Student: A lysine sits among the hydrophobic side chains of a helix on this target, a bacterial TusA family sulfurtransferase. How does the nanobody meet it?

Target: MVSIDLTAIRCPLALVKVKLALKQLEDGEVLCVSLSDIGSRQDVPRFLKKVGYRYSEVSNDENMLTIKISNLR

Starting nanobody: QVQLQESGGGLEQPGGSLRLSCATSGVGLYILRIGWYRQAPGKQRELVATFDINEDENYADFVEGRFTISRDNAKNTVYLQMNGLRPEDTAVYYCHAHVINLESSEQADYWGQGTQVTVSS

Structure prediction before any mutation:
Amino acid sequence: MVSIDLTAIRCPLALVKVKLALKQLEDGEVLCVSLSDIGSRQDVPRFLKKVGYRYSEVSNDENMLTIKISNLR
Amino acid sequence: QVQLQESGGGLEQPGGSLRLSCATSGVGLYILRIGWYRQAPGKQRELVATFDINEDENYADFVEGRFTISRDNAKNTVYLQMNGLRPEDTAVYYCHAHVINLESSEQADYWGQGTQVTVSS
């Protein structure tokens, strides 16, 4: 499992870093991402649904969203 | 910086087809949005088709399903397939990229030199 903390950055850079991290995953790996920016918390899940990534919420409160994303491979 | 190189323009008959290509190159930059604009003589440059950051395709209304944007990430190339060409499609077609610098977070716009599409009347 690869973990990244993106709570200090905003859209669009947060989404860009998620995309780059997903490209670097090995087959069957999971990416765990933490997001705080309201735009990022909307844009990242929207992107994942569009491309067909499966993900689950680890935690979700007013300050932070943490999700686990399964690799497509 | 990003370099954008268009190709594929030319002269066609009404109802004909052309495929435009935009080869992209550059380092340290990530493309947030990329696509095609056009400018006819005496008119303002207008959007034709784009890919946005969510990889959604966006088309101007005048496209009316005749044009399709696509990409080949292995070749760093974006395409515009133009079918059902009409004389009013005559214009210079420009590739456009909106990018972000991964180190500075600065955003910038880059344009190709343009490729002429002419549809005879």
């Amino acid at each position: 499992m690869v973990s990244i903390d993106l709570t200090a950055i905003r859209c669009p850079l947060a989404l860009v870093k998620v995309k780059l991290a997903l490209k670097q995953l090995e087959d069957g790996e999971v990416l765990c991402v933490s997001l705080s920016d309201i735009g990022s918390r909307q844009d990242v899940p929207r992107f994942l649904k569009k491309v067909g990534y499966r993900y689950s919420e680890v935690s979700n409160d007013e300050n932070m969203l943490t999700i686990k994303i399964s690799n497509l491979r | 910086q990003v370099q954008l190189q268009e190709s594929g323009g030319g002269l066609e008959q009404p109802g004909g087809s052309l495929r435009l290509s935009c080869a992209t190159s550059g380092v340290g930059l990530y493309i947030l949005r990329i696509g095609w604009y056009r400018q006819a003589p005496g008119k303002q440059r207008e959007l034709v088709a784009t890919f946005d950051i969510n990889e959604d395709e966006n088309y101007a209304d005048f496209v009316e399903g005749r044009f399709t944007i696509s990409r080949d990430n292995a070749k760093n190339t974006v395409y515009l397939q133009m079918n059902g060409l009409r004389p009013e499609d005559t214009a210079v077609y420009y590739c456009h990229a909106h990018v972000i610098n991964l180190e500075s977070s600065e955003q910038a716009d880059y344009w190709g030199q343009g490729t002429q599409v002419t549809v005879s009347s």

Tutor: Every structure and outcome here is predicted, and none is measured. Numbering runs sequentially along each chain, without an antibody scheme. That lysine, target K19, forms a salt bridge with binder E55 and a backbone hydrogen bond with binder I53, both in CDR2. I53 also rests against target L15, while binder D56 pairs with target K50.

In CDR1, binder Y30 lies across target V16, K19 and L20, and binder L32 meets target P12. In CDR3, binder I100 and L102 cover target L13 and L20, respectively. Each variant makes replacements in the template, the best nanobody so far.

Student: Is Y30K/D56E/L102P predicted to bind more strongly or more weakly than the template?

Tutor: Far more weakly, with no reliable placement on the target. Lysine brings charge to a largely hydrophobic patch, glutamate lengthens the partner of target K50, and proline removes the leucine covering target L20. Any could contribute.

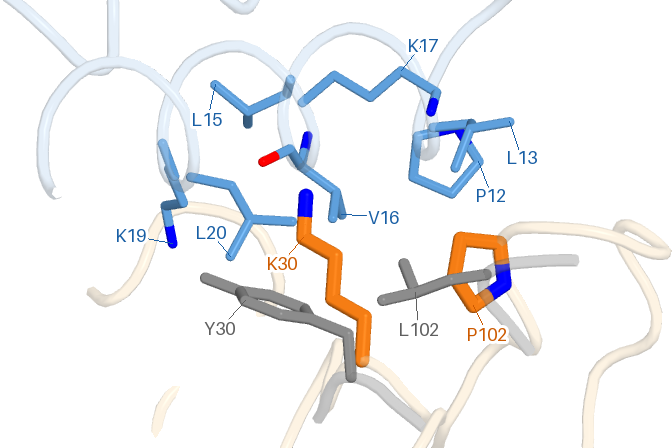
Y30K and L102P laid onto the earlier pose near target V16, K19 and L20, with old side chains gray, new ones orange and target residues blue. These views use one predicted model apiece and draw its polar contacts as dashes; the discussion ignores those that don't recur across predictions.

Student: Does Y30I alone gain or lose predicted affinity?

Tutor: It loses a great deal, and its position becomes uncertain. Isoleucine is hydrophobic, but probably cannot span target V16, K19 and L20 as the broad tyrosine ring does.

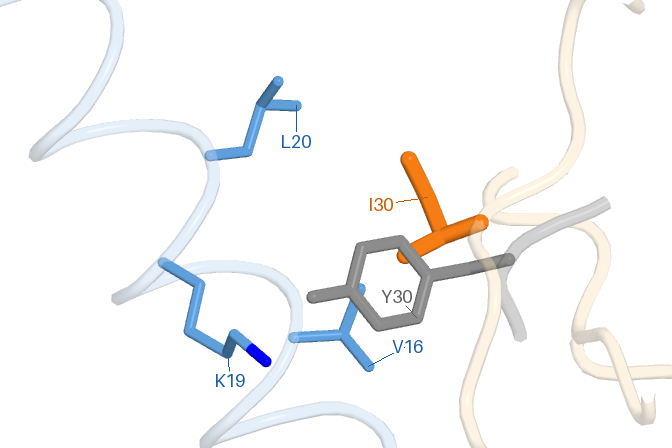
Y30I beside target V16, K19 and L20.

Student: Would you call Y30Q/L32T/I100W better, worse or a tie?

Tutor: Far worse in the prediction, with no dependable complex. Both CDR1 contacts become more polar, and a bulky ring replaces the isoleucine against target L13. Their effects cannot be separated.

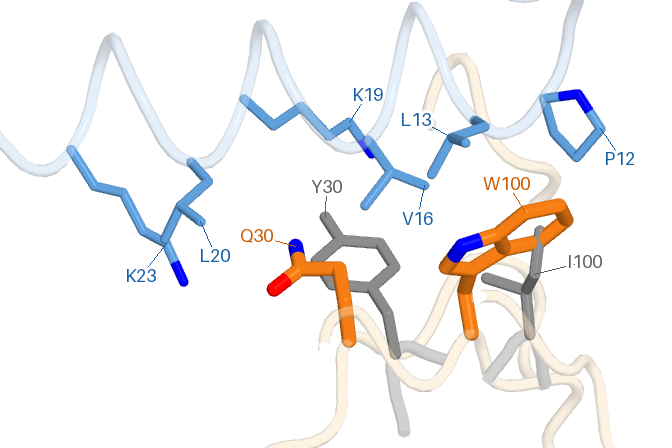
I100W and Y30Q near target L13, V16, K19 and L20.

Student: What is I53V/I100Y likely to do to binding?

Tutor: Likely diminish it sharply. Valine may fall short of target L15, or tyrosine may fit poorly against target L13, but there is no trustworthy arrangement to inspect.

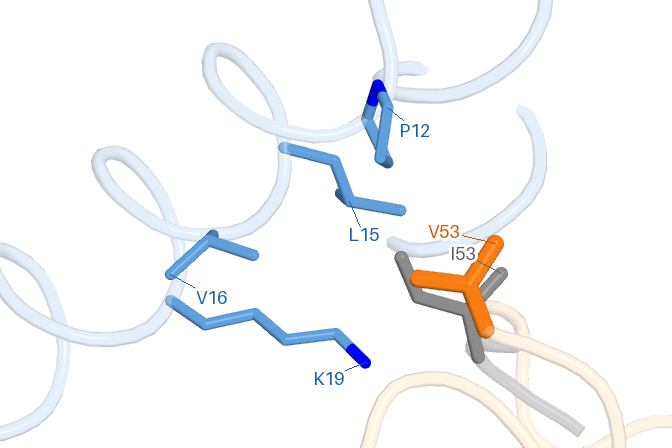
I53V near target P12, L15, V16 and K19.

Student: Does L32Q/I53F/E55L give better affinity than the template?

Tutor: No, much poorer predicted affinity, and no settled docking. Leucine cannot keep the salt bridge to target K19, though the side chains facing target P12 and L15 change too.

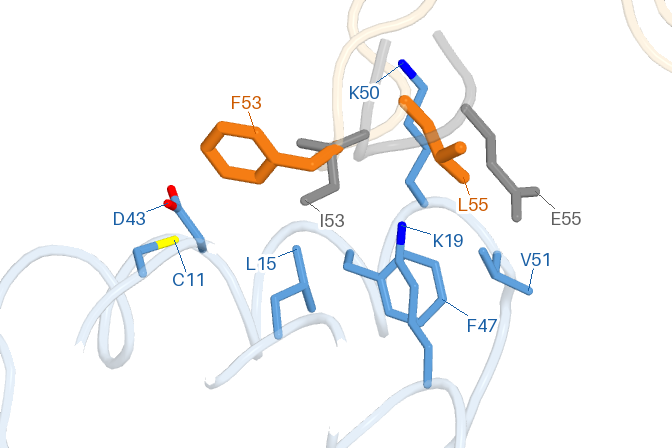
I53F and E55L near target L15, K19 and F47.

Student: Is Y30Q/L32V/I53D a stronger binder or a weaker one?

Tutor: A far weaker one, as modelled, with unresolved contacts. The tyrosine is gone, valine offers target P12 less reach, and aspartate puts charge where isoleucine meets target L15, which is plausibly costly.

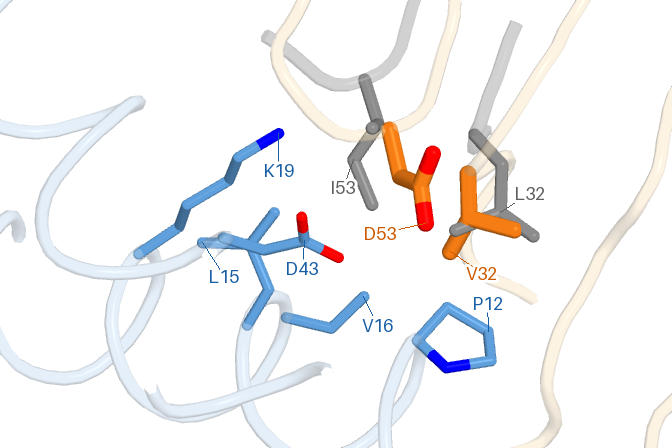
I53D and L32V near target P12, L15 and V16.

Student: Does Y30L/N54D/Q107I lose or gain affinity?

Tutor: It is predicted to lose heavily, leaving no clear binding mode. In the template, N54 only grazes the area around target R46 and F47, and binder Q107 brushes target P12. Given Y30I, losing the ring is a reasonable suspect, though unproven here.

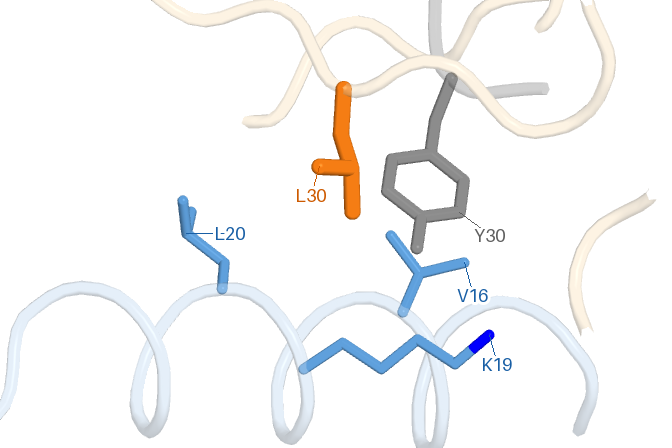
Y30L beside target V16, K19 and L20.

Student: Better, worse or a tie for I100V/S105L?

Tutor: Far worse, by prediction. Binder I100 sits against target L13, which binder S105 only skims. Shrinking one and enlarging the other may spoil that fit, but the new geometry is uncertain.

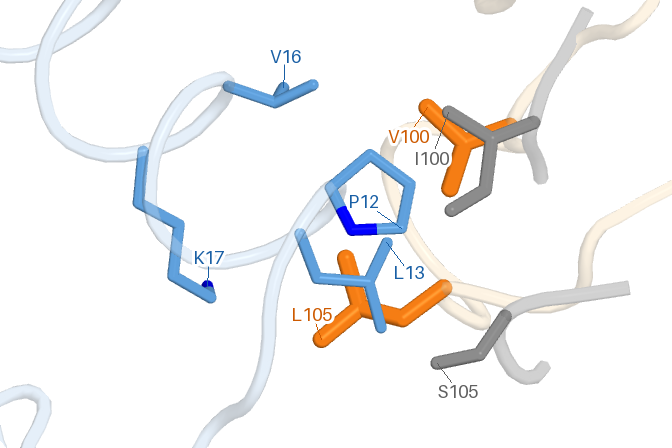
I100V and S105L near target P12, L13 and V16.

Student: How is Y30I/S105N likely to affect binding?

Tutor: It likely weakens it greatly, again without a credible placement. Y30I does that alone, and asparagine at the edge of target L13 brings no rescue.

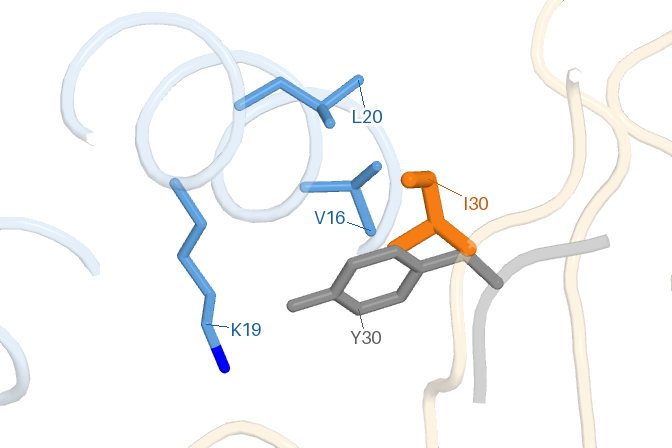
Y30I with target V16, K19 and L20.

Student: Does I53L improve on the template's affinity?

Tutor: Yes, predicted affinity is better. Leucine keeps the contact with target L15 and the backbone hydrogen bond, and now also nestles against target P12, V16 and K19. The side chains are isomers, so branching farther from the backbone seems to suit this surface. This variant becomes the template.

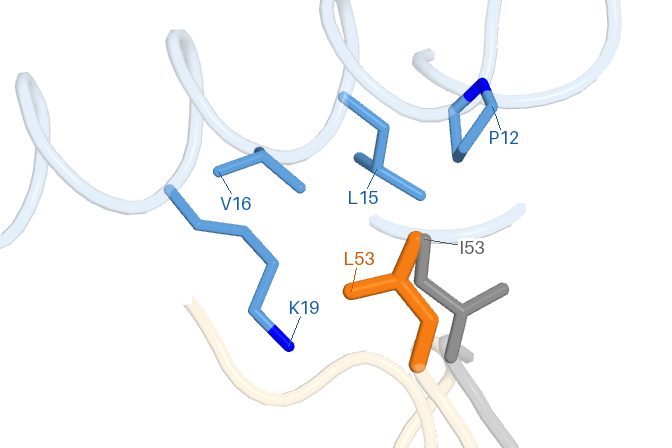
I53L among target P12, L15, V16 and K19.

Student: Is L53F stronger or weaker than that template?

Tutor: Weaker, in the prediction. Phenylalanine retains target L15 and the hydrogen bond but gives up leucine's added packing. Shape apparently matters more than bulk here.

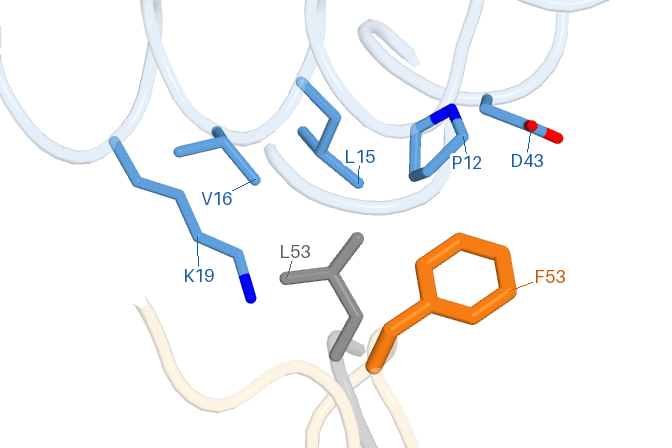
L53F near target P12, L15, V16 and K19.

Student: Does L53A/L102G gain or lose affinity?

Tutor: It loses much of its expected affinity and cannot be placed reliably. Both replacements strip away hydrophobic side chains, probably leaving the areas around target L15 and L20 uncovered.

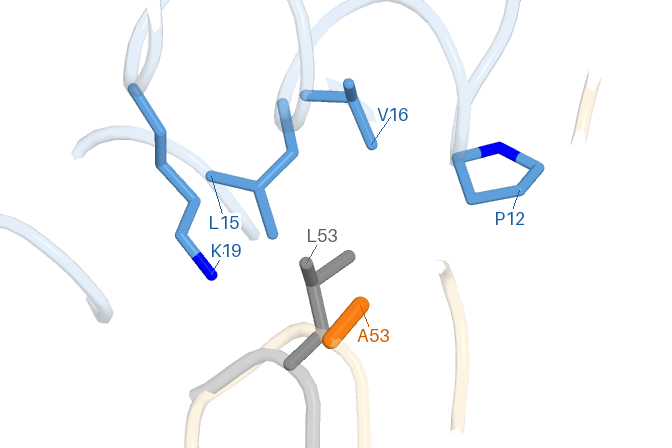
L53A near target P12, L15, V16 and K19.

Student: How would you tag D52N/N54M: better, worse or tie?

Tutor: Better, as computed. Where asparagine makes only glancing contact, methionine lies against target R46 and F47. Its flexible, nonpolar chain plausibly suits the aromatic ring and arginine's hydrocarbon stem. Binder position 52 has no lasting contact before or after, but losing its charge could matter too. Both replacements enter the template.

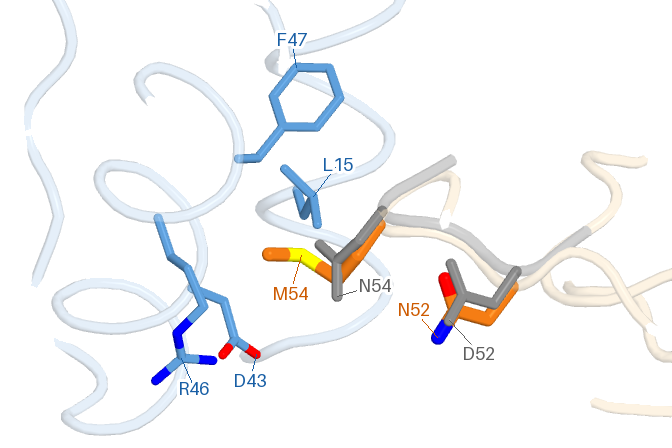
N54M and D52N with target L15, D43, R46 and F47.

Student: What is I34V/E103R/Q107E likely to do?

Tutor: Likely nothing to binding. Binder positions 34 and 103 make no consistent contact either way, and position 107 still just brushes target P12. The template stays.

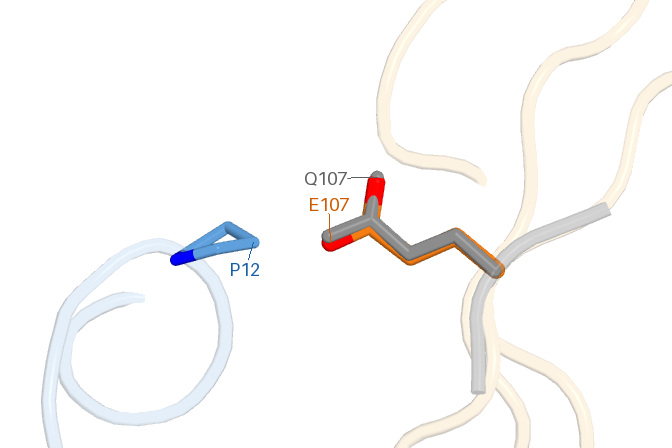
Q107E beside target P12.

Student: Does L102F/S105R give better affinity?

Tutor: No, poorer predicted affinity. Phenylalanine still covers target L20, arginine engages target L13 more fully than serine, and binder M54 adds target D43. These contacts do not explain the loss.

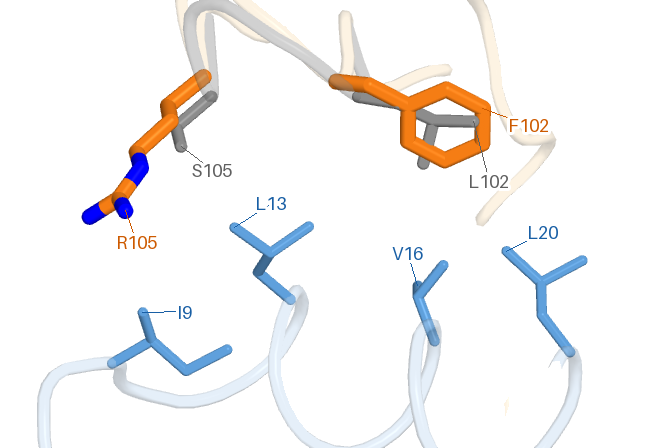
L102F and S105R near target L13, V16 and L20.

Student: Which describes L29T/I34V/Q107E, stronger or weaker?

Tutor: Stronger, as predicted, and all three join the template. The contacts offer no reason: binder positions 29 and 34 have no steady partner before or after, and position 107 remains marginal at target P12. The earlier tie shares I34V/Q107E, which hints at L29T, but E103R could have masked a benefit there.

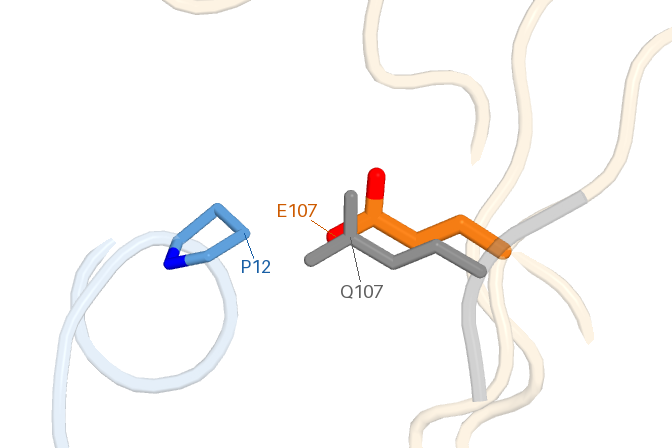
Q107E near target P12.

Student: Does D56P/L102E/S105Q lose or gain affinity?

Tutor: It suffers a large predicted loss, with no convincing complex. Proline removes the salt bridge to target K50, glutamate brings charge toward target L20, and glutamine adds length near target L13. No single cause is isolated.

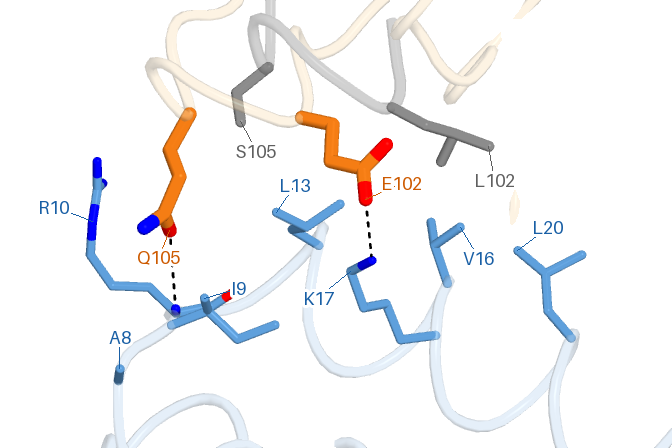
S105Q and L102E near target L13, K17 and L20.

Student: Which design is best overall?

Tutor: The one carrying L29T/I34V/D52N/I53L/N54M/Q107E. It is predicted to bind far better than the start, with moderate confidence in its interface.

Final nanobody: QVQLQESGGGLEQPGGSLRLSCATSGVGTYILRVGWYRQAPGKQRELVATFNLMEDENYADFVEGRFTISRDNAKNTVYLQMNGLRPEDTAVYYCHAHVINLESSEEADYWGQGTQVTVSS

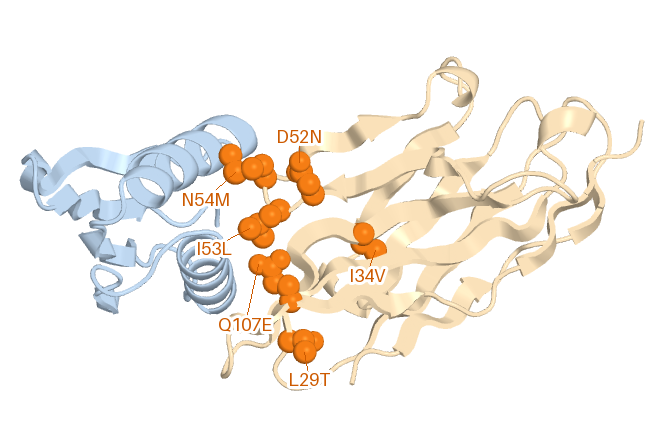
The final complex, with the target pale blue, the binder pale orange and side chains that differ from the start as orange spheres.

Student: What does this target want from a binder?

Tutor: The predictions favor closely fitted hydrophobic side chains bordered by acidic ones. The clearest evidence is for leucine at binder position 53, against target P12, L15, V16 and K19, and for keeping binder Y30 over target V16 and L20. Methionine at binder position 54, alongside N52, appears to suit target R46 and F47.

The favored design also keeps binder L32, I100 and L102 on target P12, L13 and L20, and binder E55 and D56 paired with target K19 and K50, although those positions change only in combinations. Binder R71 remains close to target K19, a possible repulsion that goes untested.

The predictions argue against isoleucine for binder Y30 and phenylalanine for binder L53. More tentatively, they discourage shrinking or charging the hydrophobic contacts, adding aromatic bulk at binder positions 100 and 102, and removing the acids that meet the target's lysines.